# Reading the interface between a minibinder and an aconitase X swivel domain

The starting design was a helical minibinder of 63 residues, modelled against an aconitase X swivel domain-containing protein from Actinomycetes.

Target sequence: MLVGGTAAAEVRATSEMLSLWGGVDPATGTVIDHRHPLCGQSITGTILVLPKGKGSSTGSYVLLDALVAGTAPAGIILREVDEIISLGAVVHEEFHGATIPVVVLDDEWFQMALTARRAEVRRDGTVVLHA

Starting binder: PSYEDFLRNPKARRALRQLKRIMRENADAYASPEDLERQIAQIKLDLFHLYVKFMRKYPGLLR

All structures and effects described here came from computer prediction, and none was confirmed by experiment.

The binder rested on the target mainly through its second and third helices. Helix 2 ran from the target's Glu94 and Phe95, past Val90 and Leu87, to Glu83 and the loop residues Val81 and Leu2. Helix 3 laid the binder's Leu47, Leu50 and Phe54 on a largely hydrophobic surface that included the target's Tyr61, Leu64, Leu87, Val91 and Phe95. Nearby, the binder's Lys57 and Tyr58 made polar contacts with the target's Asp65.

Each trial made one change to the best design so far, called the current lead.

## 1. I43N

Carrying I43N, the binder was predicted to bind less well than the starting design. Ile43, in helix 3, had packed against the target's Glu83 and Leu87, whereas asparagine only grazed Glu83. The binder's Leu19 also lost its packing on the target's Ser86, Leu87 and Val90. A polar side chain here may have unsettled the neighbouring helix too. Ile43 stayed.

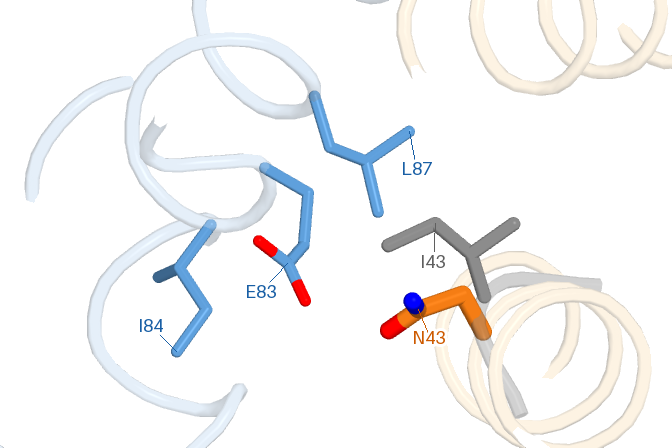
I43N near the target's Glu83, Ile84 and Leu87, with the old side chain gray, the new one orange and target residues blue. These views use one predicted model apiece and draw its polar contacts as dashes; a bond that most other predictions lack is treated as absent in the text.

## 2. L61T

The L61T variant was judged inconsequential for predicted binding. Leu61, in the binder's C-terminal loop, had leaned on the target's His96, and the smaller threonine just brushed Phe95 and His96. That peripheral packing apparently contributed little. The change was not kept.

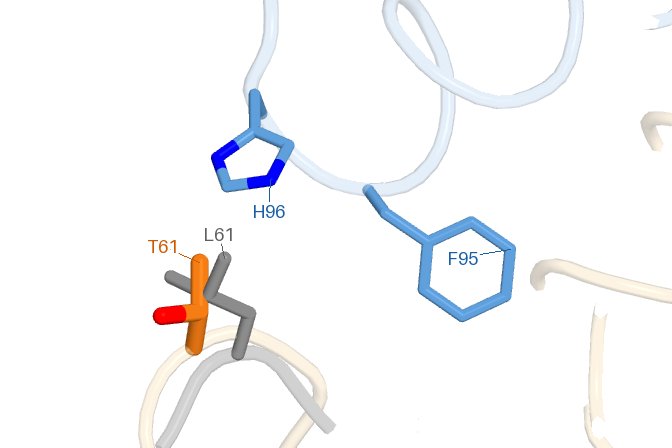
L61T beside the target's Phe95 and His96.

## 3. Q18R

Following Q18R, the binder was expected to hold the target more tightly. Gln18, in helix 2, had packed against the target's Val90. Arginine preserved that contact and added salt bridges to Glu93 and Glu94. It likely suited the site because its long stem can cover a hydrophobic residue while its charged tip reaches acids beyond. This became the current lead.

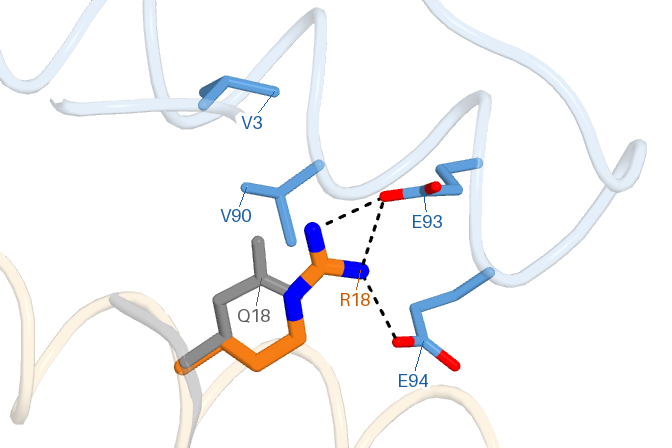
Q18R with the target's Val3, Val90, Glu93 and Glu94.

## 4. H49R

With H49R, predicted binding was essentially that of the current lead. Histidine and arginine alike only skimmed the target's Tyr61 from this helix 3 position. The added charge found no partner on the target, and His49 was retained.

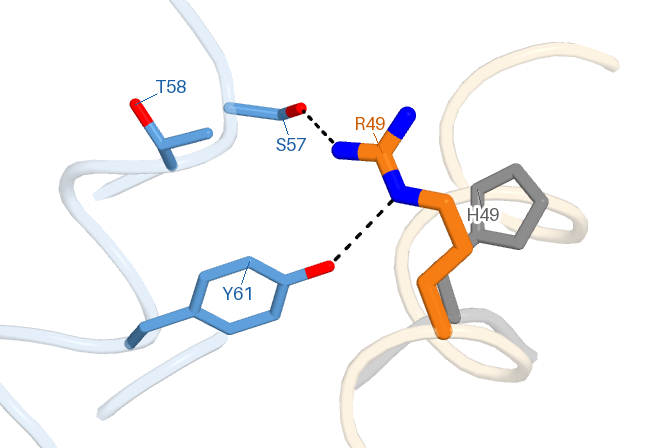
H49R near the target's Ser57, Thr58 and Tyr61.

## 5. M23L

The computed verdict on M23L was favorable. Both side chains packed from helix 2 against the target's Glu83, so the visible differences lay elsewhere. The binder's Tyr30 regained packing on Glu83 and its Phe54 reached the target's Val68, while its Ile43 lost Leu87 and its Asp46 lost both packing and a hydrogen bond with Ser57.

The less flexible leucine may have seated the helices differently, but this mixed exchange does not clearly explain the gain. M23L joined Q18R in the current lead.

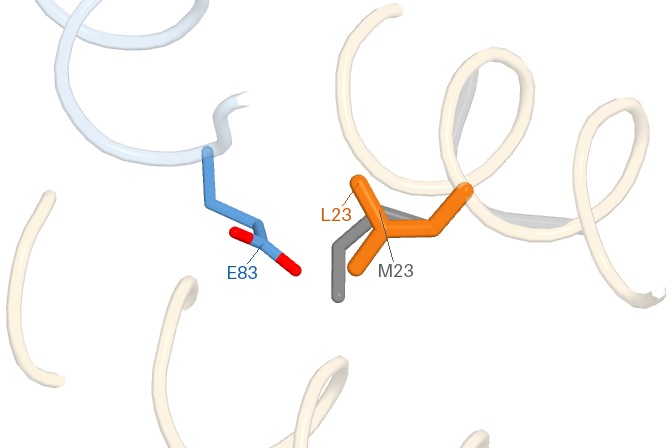
M23L against the target's Glu83.

## 6. L19E

After L19E, the binder was expected to grip the target more weakly. Leu19, in helix 2, had covered the target's Ser86, Leu87 and Val90. Glutamate still touched Ser86 and Leu87, and formed hydrogen bonds to Ser86 and the Leu87 backbone. However, it gave up Val90, and the binder's Tyr30 lost its packing on Glu83.

Taking a charged group out of water is costly, and the new hydrogen bonds probably could not repay that cost. Leu19 stayed.

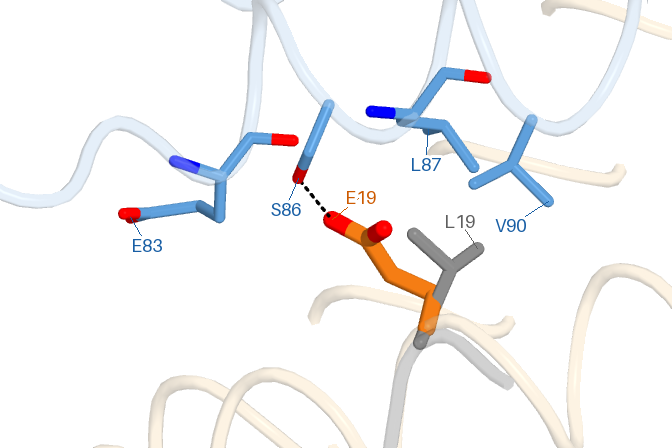
L19E among the target's Glu83, Ser86, Leu87 and Val90.

## 7. H49Q

Carrying H49Q, the binder matched the current lead in predicted binding. Neither histidine nor glutamine made a lasting contact with the target. Together with the arginine result, this suggested that position 49 lay outside the working interface. The change was dropped.

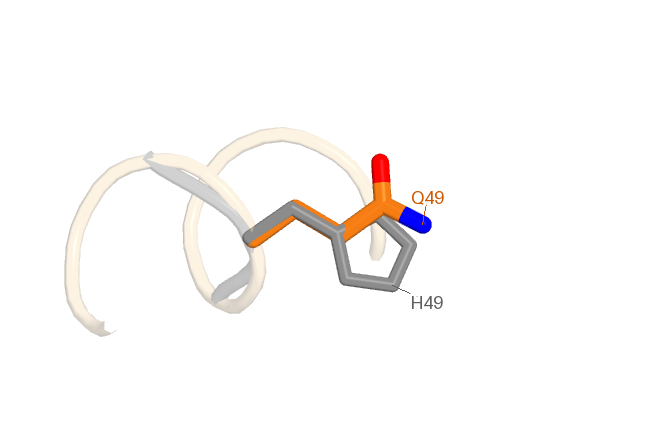
H49Q, with no target residue close enough to be drawn.

## 8. L62S

The L62S variant came out as beneficial in the prediction. Leu62, in the C-terminal loop, had packed against the target's Phe95, while serine made no consistent contact. The binder's Phe54 also lost its contact with the target's Val68.

These losses do not account for an improvement, though a small polar residue might have let the tail settle more comfortably. L62S was carried into the current lead.

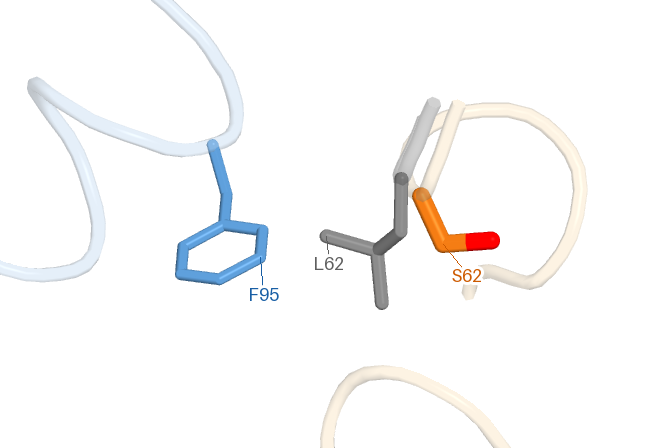
L62S near the target's Phe95.

## 9. F54L

Following F54L, the binder was expected to bind about as tightly as the current lead. Leucine packed from helix 3 against the target's Leu64 and Phe95, just as phenylalanine had, and the binder's Arg14 gained packing on Glu94. An aliphatic side chain thus seemed to serve as well as a ring. With no advantage to the change, Phe54 remained.

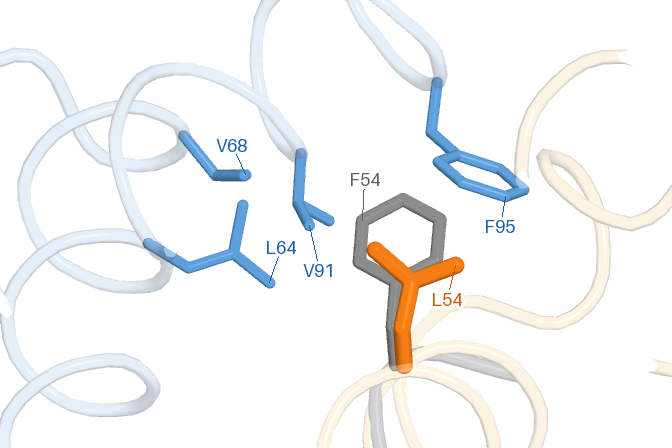
F54L with the target's Leu64, Val68, Val91 and Phe95.

## 10. L19M

With L19M, modelled binding was largely unchanged. Methionine covered the target's Ser86, Leu87 and Val90, as leucine had. Elsewhere, the binder's Arg14 and Ile43 gained packing on Glu94 and Leu87 respectively, and its Lys57 lost packing on Tyr61.

Set beside the glutamate result, this suggested that position 19 needed hydrophobic character more than one exact shape. Leucine was retained.

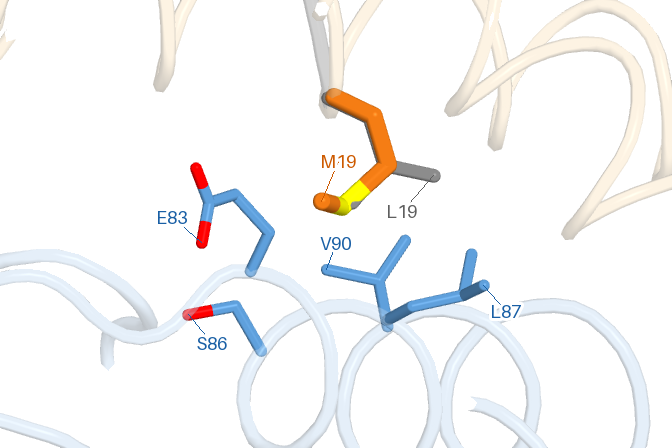
L19M among the target's Glu83, Ser86, Leu87 and Val90.

## 11. L47A

The computed verdict on L47A was unfavorable. Leu47, in helix 3, had packed against the target's Leu87, which alanine could scarcely reach. New packing of the binder's Ile43 on Leu87 and its Tyr58 on Leu64 did not compensate. The shorter side chain probably left a gap in the hydrophobic interface, and it was not adopted.

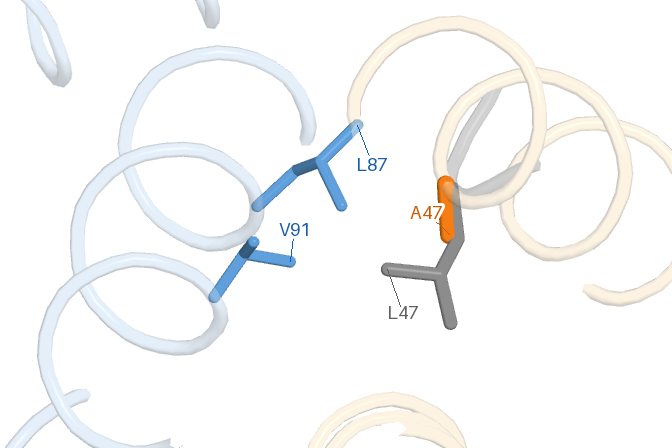
L47A facing the target's Leu87 and Val91.

## 12. L47Y

After L47Y, the binder was predicted to bind far less tightly. Tyrosine kept leucine's contact with the target's Leu87 and extended to Val91. The binder also gained packing from Arg14 to Glu94 and from Phe54 to His96, plus a hydrogen bond from Lys53 to Thr58, while its Lys57 lost packing on Tyr61.

These contacts alone do not explain so large a drop. The bulky ring and its hydroxyl may have fitted poorly in a space suited to leucine, which stayed.

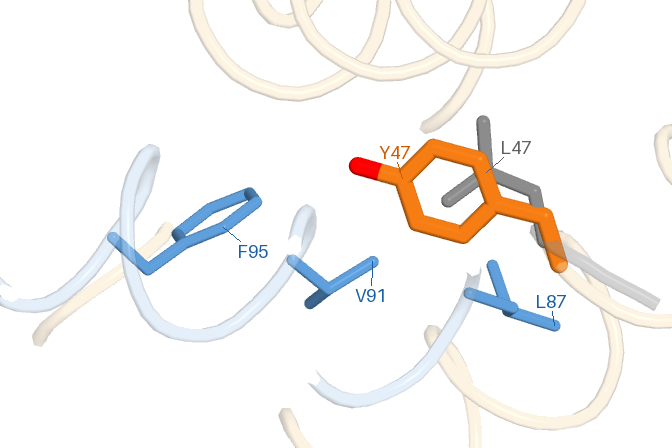
L47Y with the target's Leu87, Val91 and Phe95.

## 13. L47N

Carrying L47N, the binder was greatly impaired in predicted binding. Asparagine is close to leucine in size and still packed on the target's Leu87. As with tyrosine, the binder's Arg14 and Phe54 gained packing and its Lys57 lost some.

The likely problem was a polar amide in nonpolar surroundings. Taken together, the substitutions suggested that position 47 required both moderate bulk and hydrophobicity. Leu47 remained.

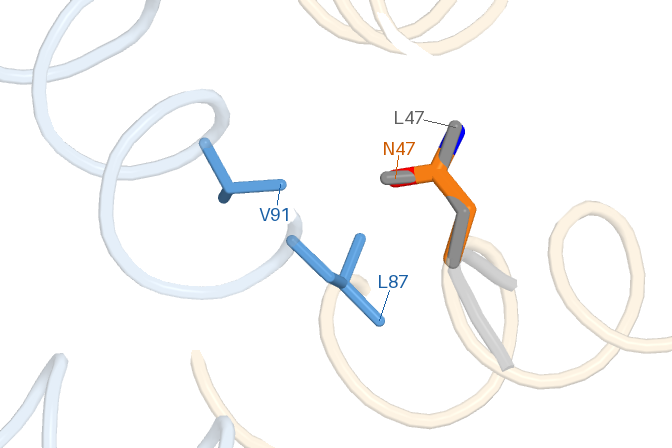
L47N facing the target's Leu87 and Val91.

## 14. K53F

The K53F variant was judged beneficial for predicted binding. Lys53, in helix 3, had packed only against the target's Tyr61, whereas phenylalanine spread across Tyr61, Leu64 and Asp65. The binder's Phe54 gained packing on His96, and its Lys57 lost packing on Tyr61.

The broad ring probably covered this partly hydrophobic patch better than a slender, charged chain. The current lead now carried Q18R, M23L, L62S and K53F.

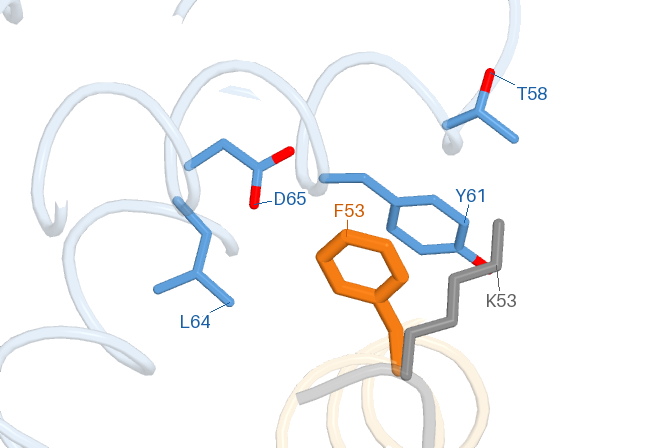
K53F with the target's Thr58, Tyr61, Leu64 and Asp65.

## 15. F53I

Following F53I, the binder was expected to hold the target less tightly. Isoleucine kept the target's Tyr61 but lost Leu64 and Asp65. The binder's Phe54 also lost His96, while its Met55 gained Phe95. Hydrophobicity alone seemed insufficient, since isoleucine, like lysine, lacked the ring's coverage. Phe53 stayed.

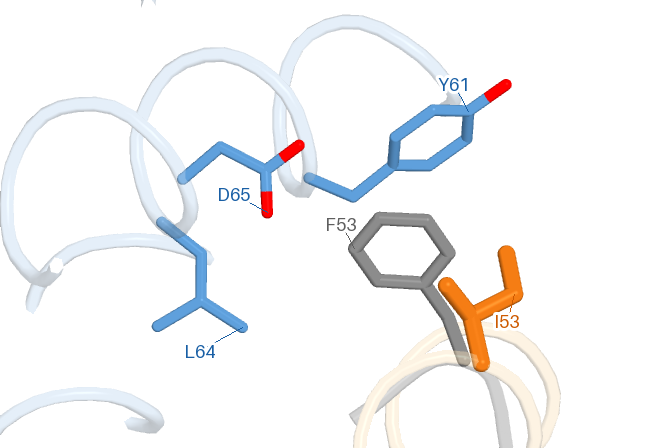
F53I against the target's Tyr61, Leu64 and Asp65.

## 16. D46S

With D46S, predicted binding stayed close to that of the current lead. Asp46, in helix 3, had rested on the target's Ser57, and serine made only glancing contact with Ser57 and Leu87. The aspartate's hydrogen bond had already disappeared with M23L, so there was perhaps little left to lose. The change was not kept.

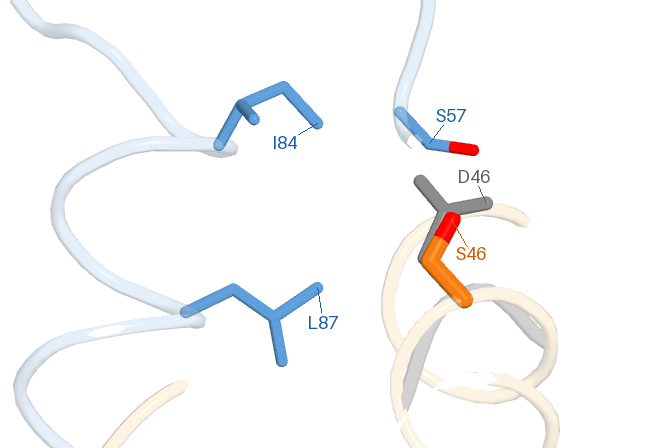
D46S near the target's Ser57, Ile84 and Leu87.

## 17. L45E

The computed verdict on L45E was neutral. Neither leucine nor glutamate engaged the target from this helix 3 position. That probably explains why a substitution that was costly at position 19 was tolerated here. Leu45 was retained.

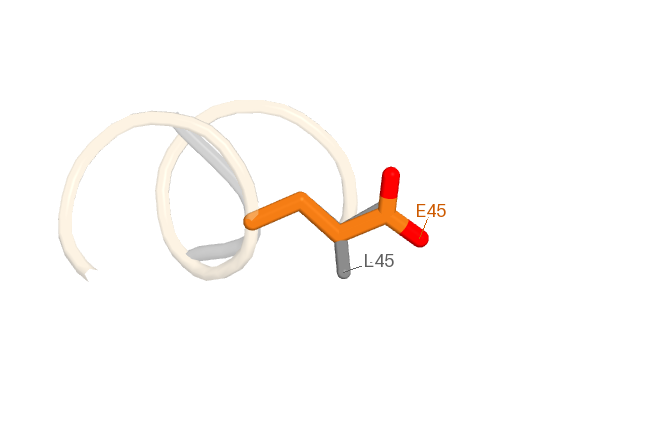
L45E, with no target residue near enough to be shown.

## 18. A29L

After A29L, the binder was predicted to bind more weakly. Ala29, at the end of helix 2, had already packed against the target's Val81, and leucine reached no further partner. Meanwhile, the binder's Tyr30 lost its packing on Glu83. The extra bulk may have displaced this neighbour, and alanine stayed.

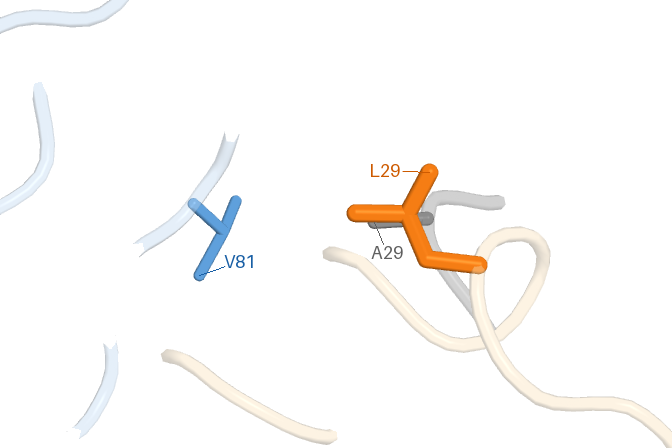
A29L beside the target's Val81.

## The final design

The best design was the one from trial 14, carrying Q18R, M23L, K53F and L62S. It was predicted to bind far better than the start, and its interface was modelled with confidence.

Final binder: PSYEDFLRNPKARRALRRLKRILRENADAYASPEDLERQIAQIKLDLFHLYVFFMRKYPGLSR

In this model, the binder's terminal Arg63 packed on the target's His96 and made hydrogen bonds to the backbone of Glu93 and Phe95, although no trial tied these contacts to a particular change.

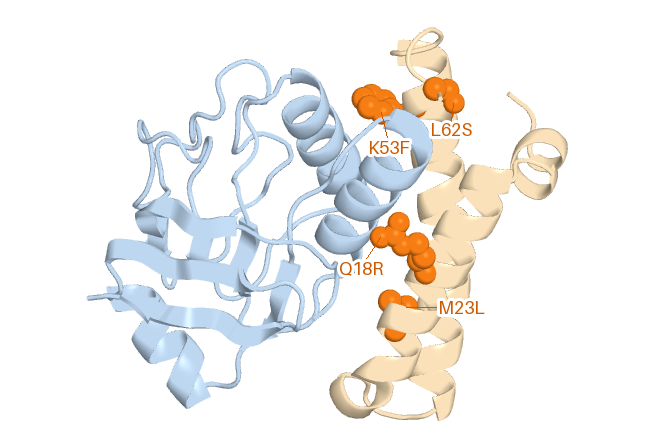
The final complex, with the target pale blue, the binder pale orange and side chains that differ from the start shown as orange spheres.

## What this target wants from a binder

The predictions favored hydrophobic side chains around the target's Leu87: leucine at binder position 47, isoleucine at 43, and leucine or methionine at 19. Over the target's Tyr61 and Leu64, they favored phenylalanine at 53, while phenylalanine or leucine served at 54. The binder's Leu50 spanned both patches but was never varied.

At the acidic edge, the predictions favored arginine at binder position 18, within reach of the target's Glu93 and Glu94. They also preferred leucine at 23 and serine at 62, for less clear reasons. Binder positions 45, 46, 49 and 61 tolerated the changes tried.

The predictions argued against polar or charged replacements at binder positions 19, 43 and 47, against shrinking or enlarging Leu47, against trading the ring at 53 for isoleucine, and against added bulk at 29.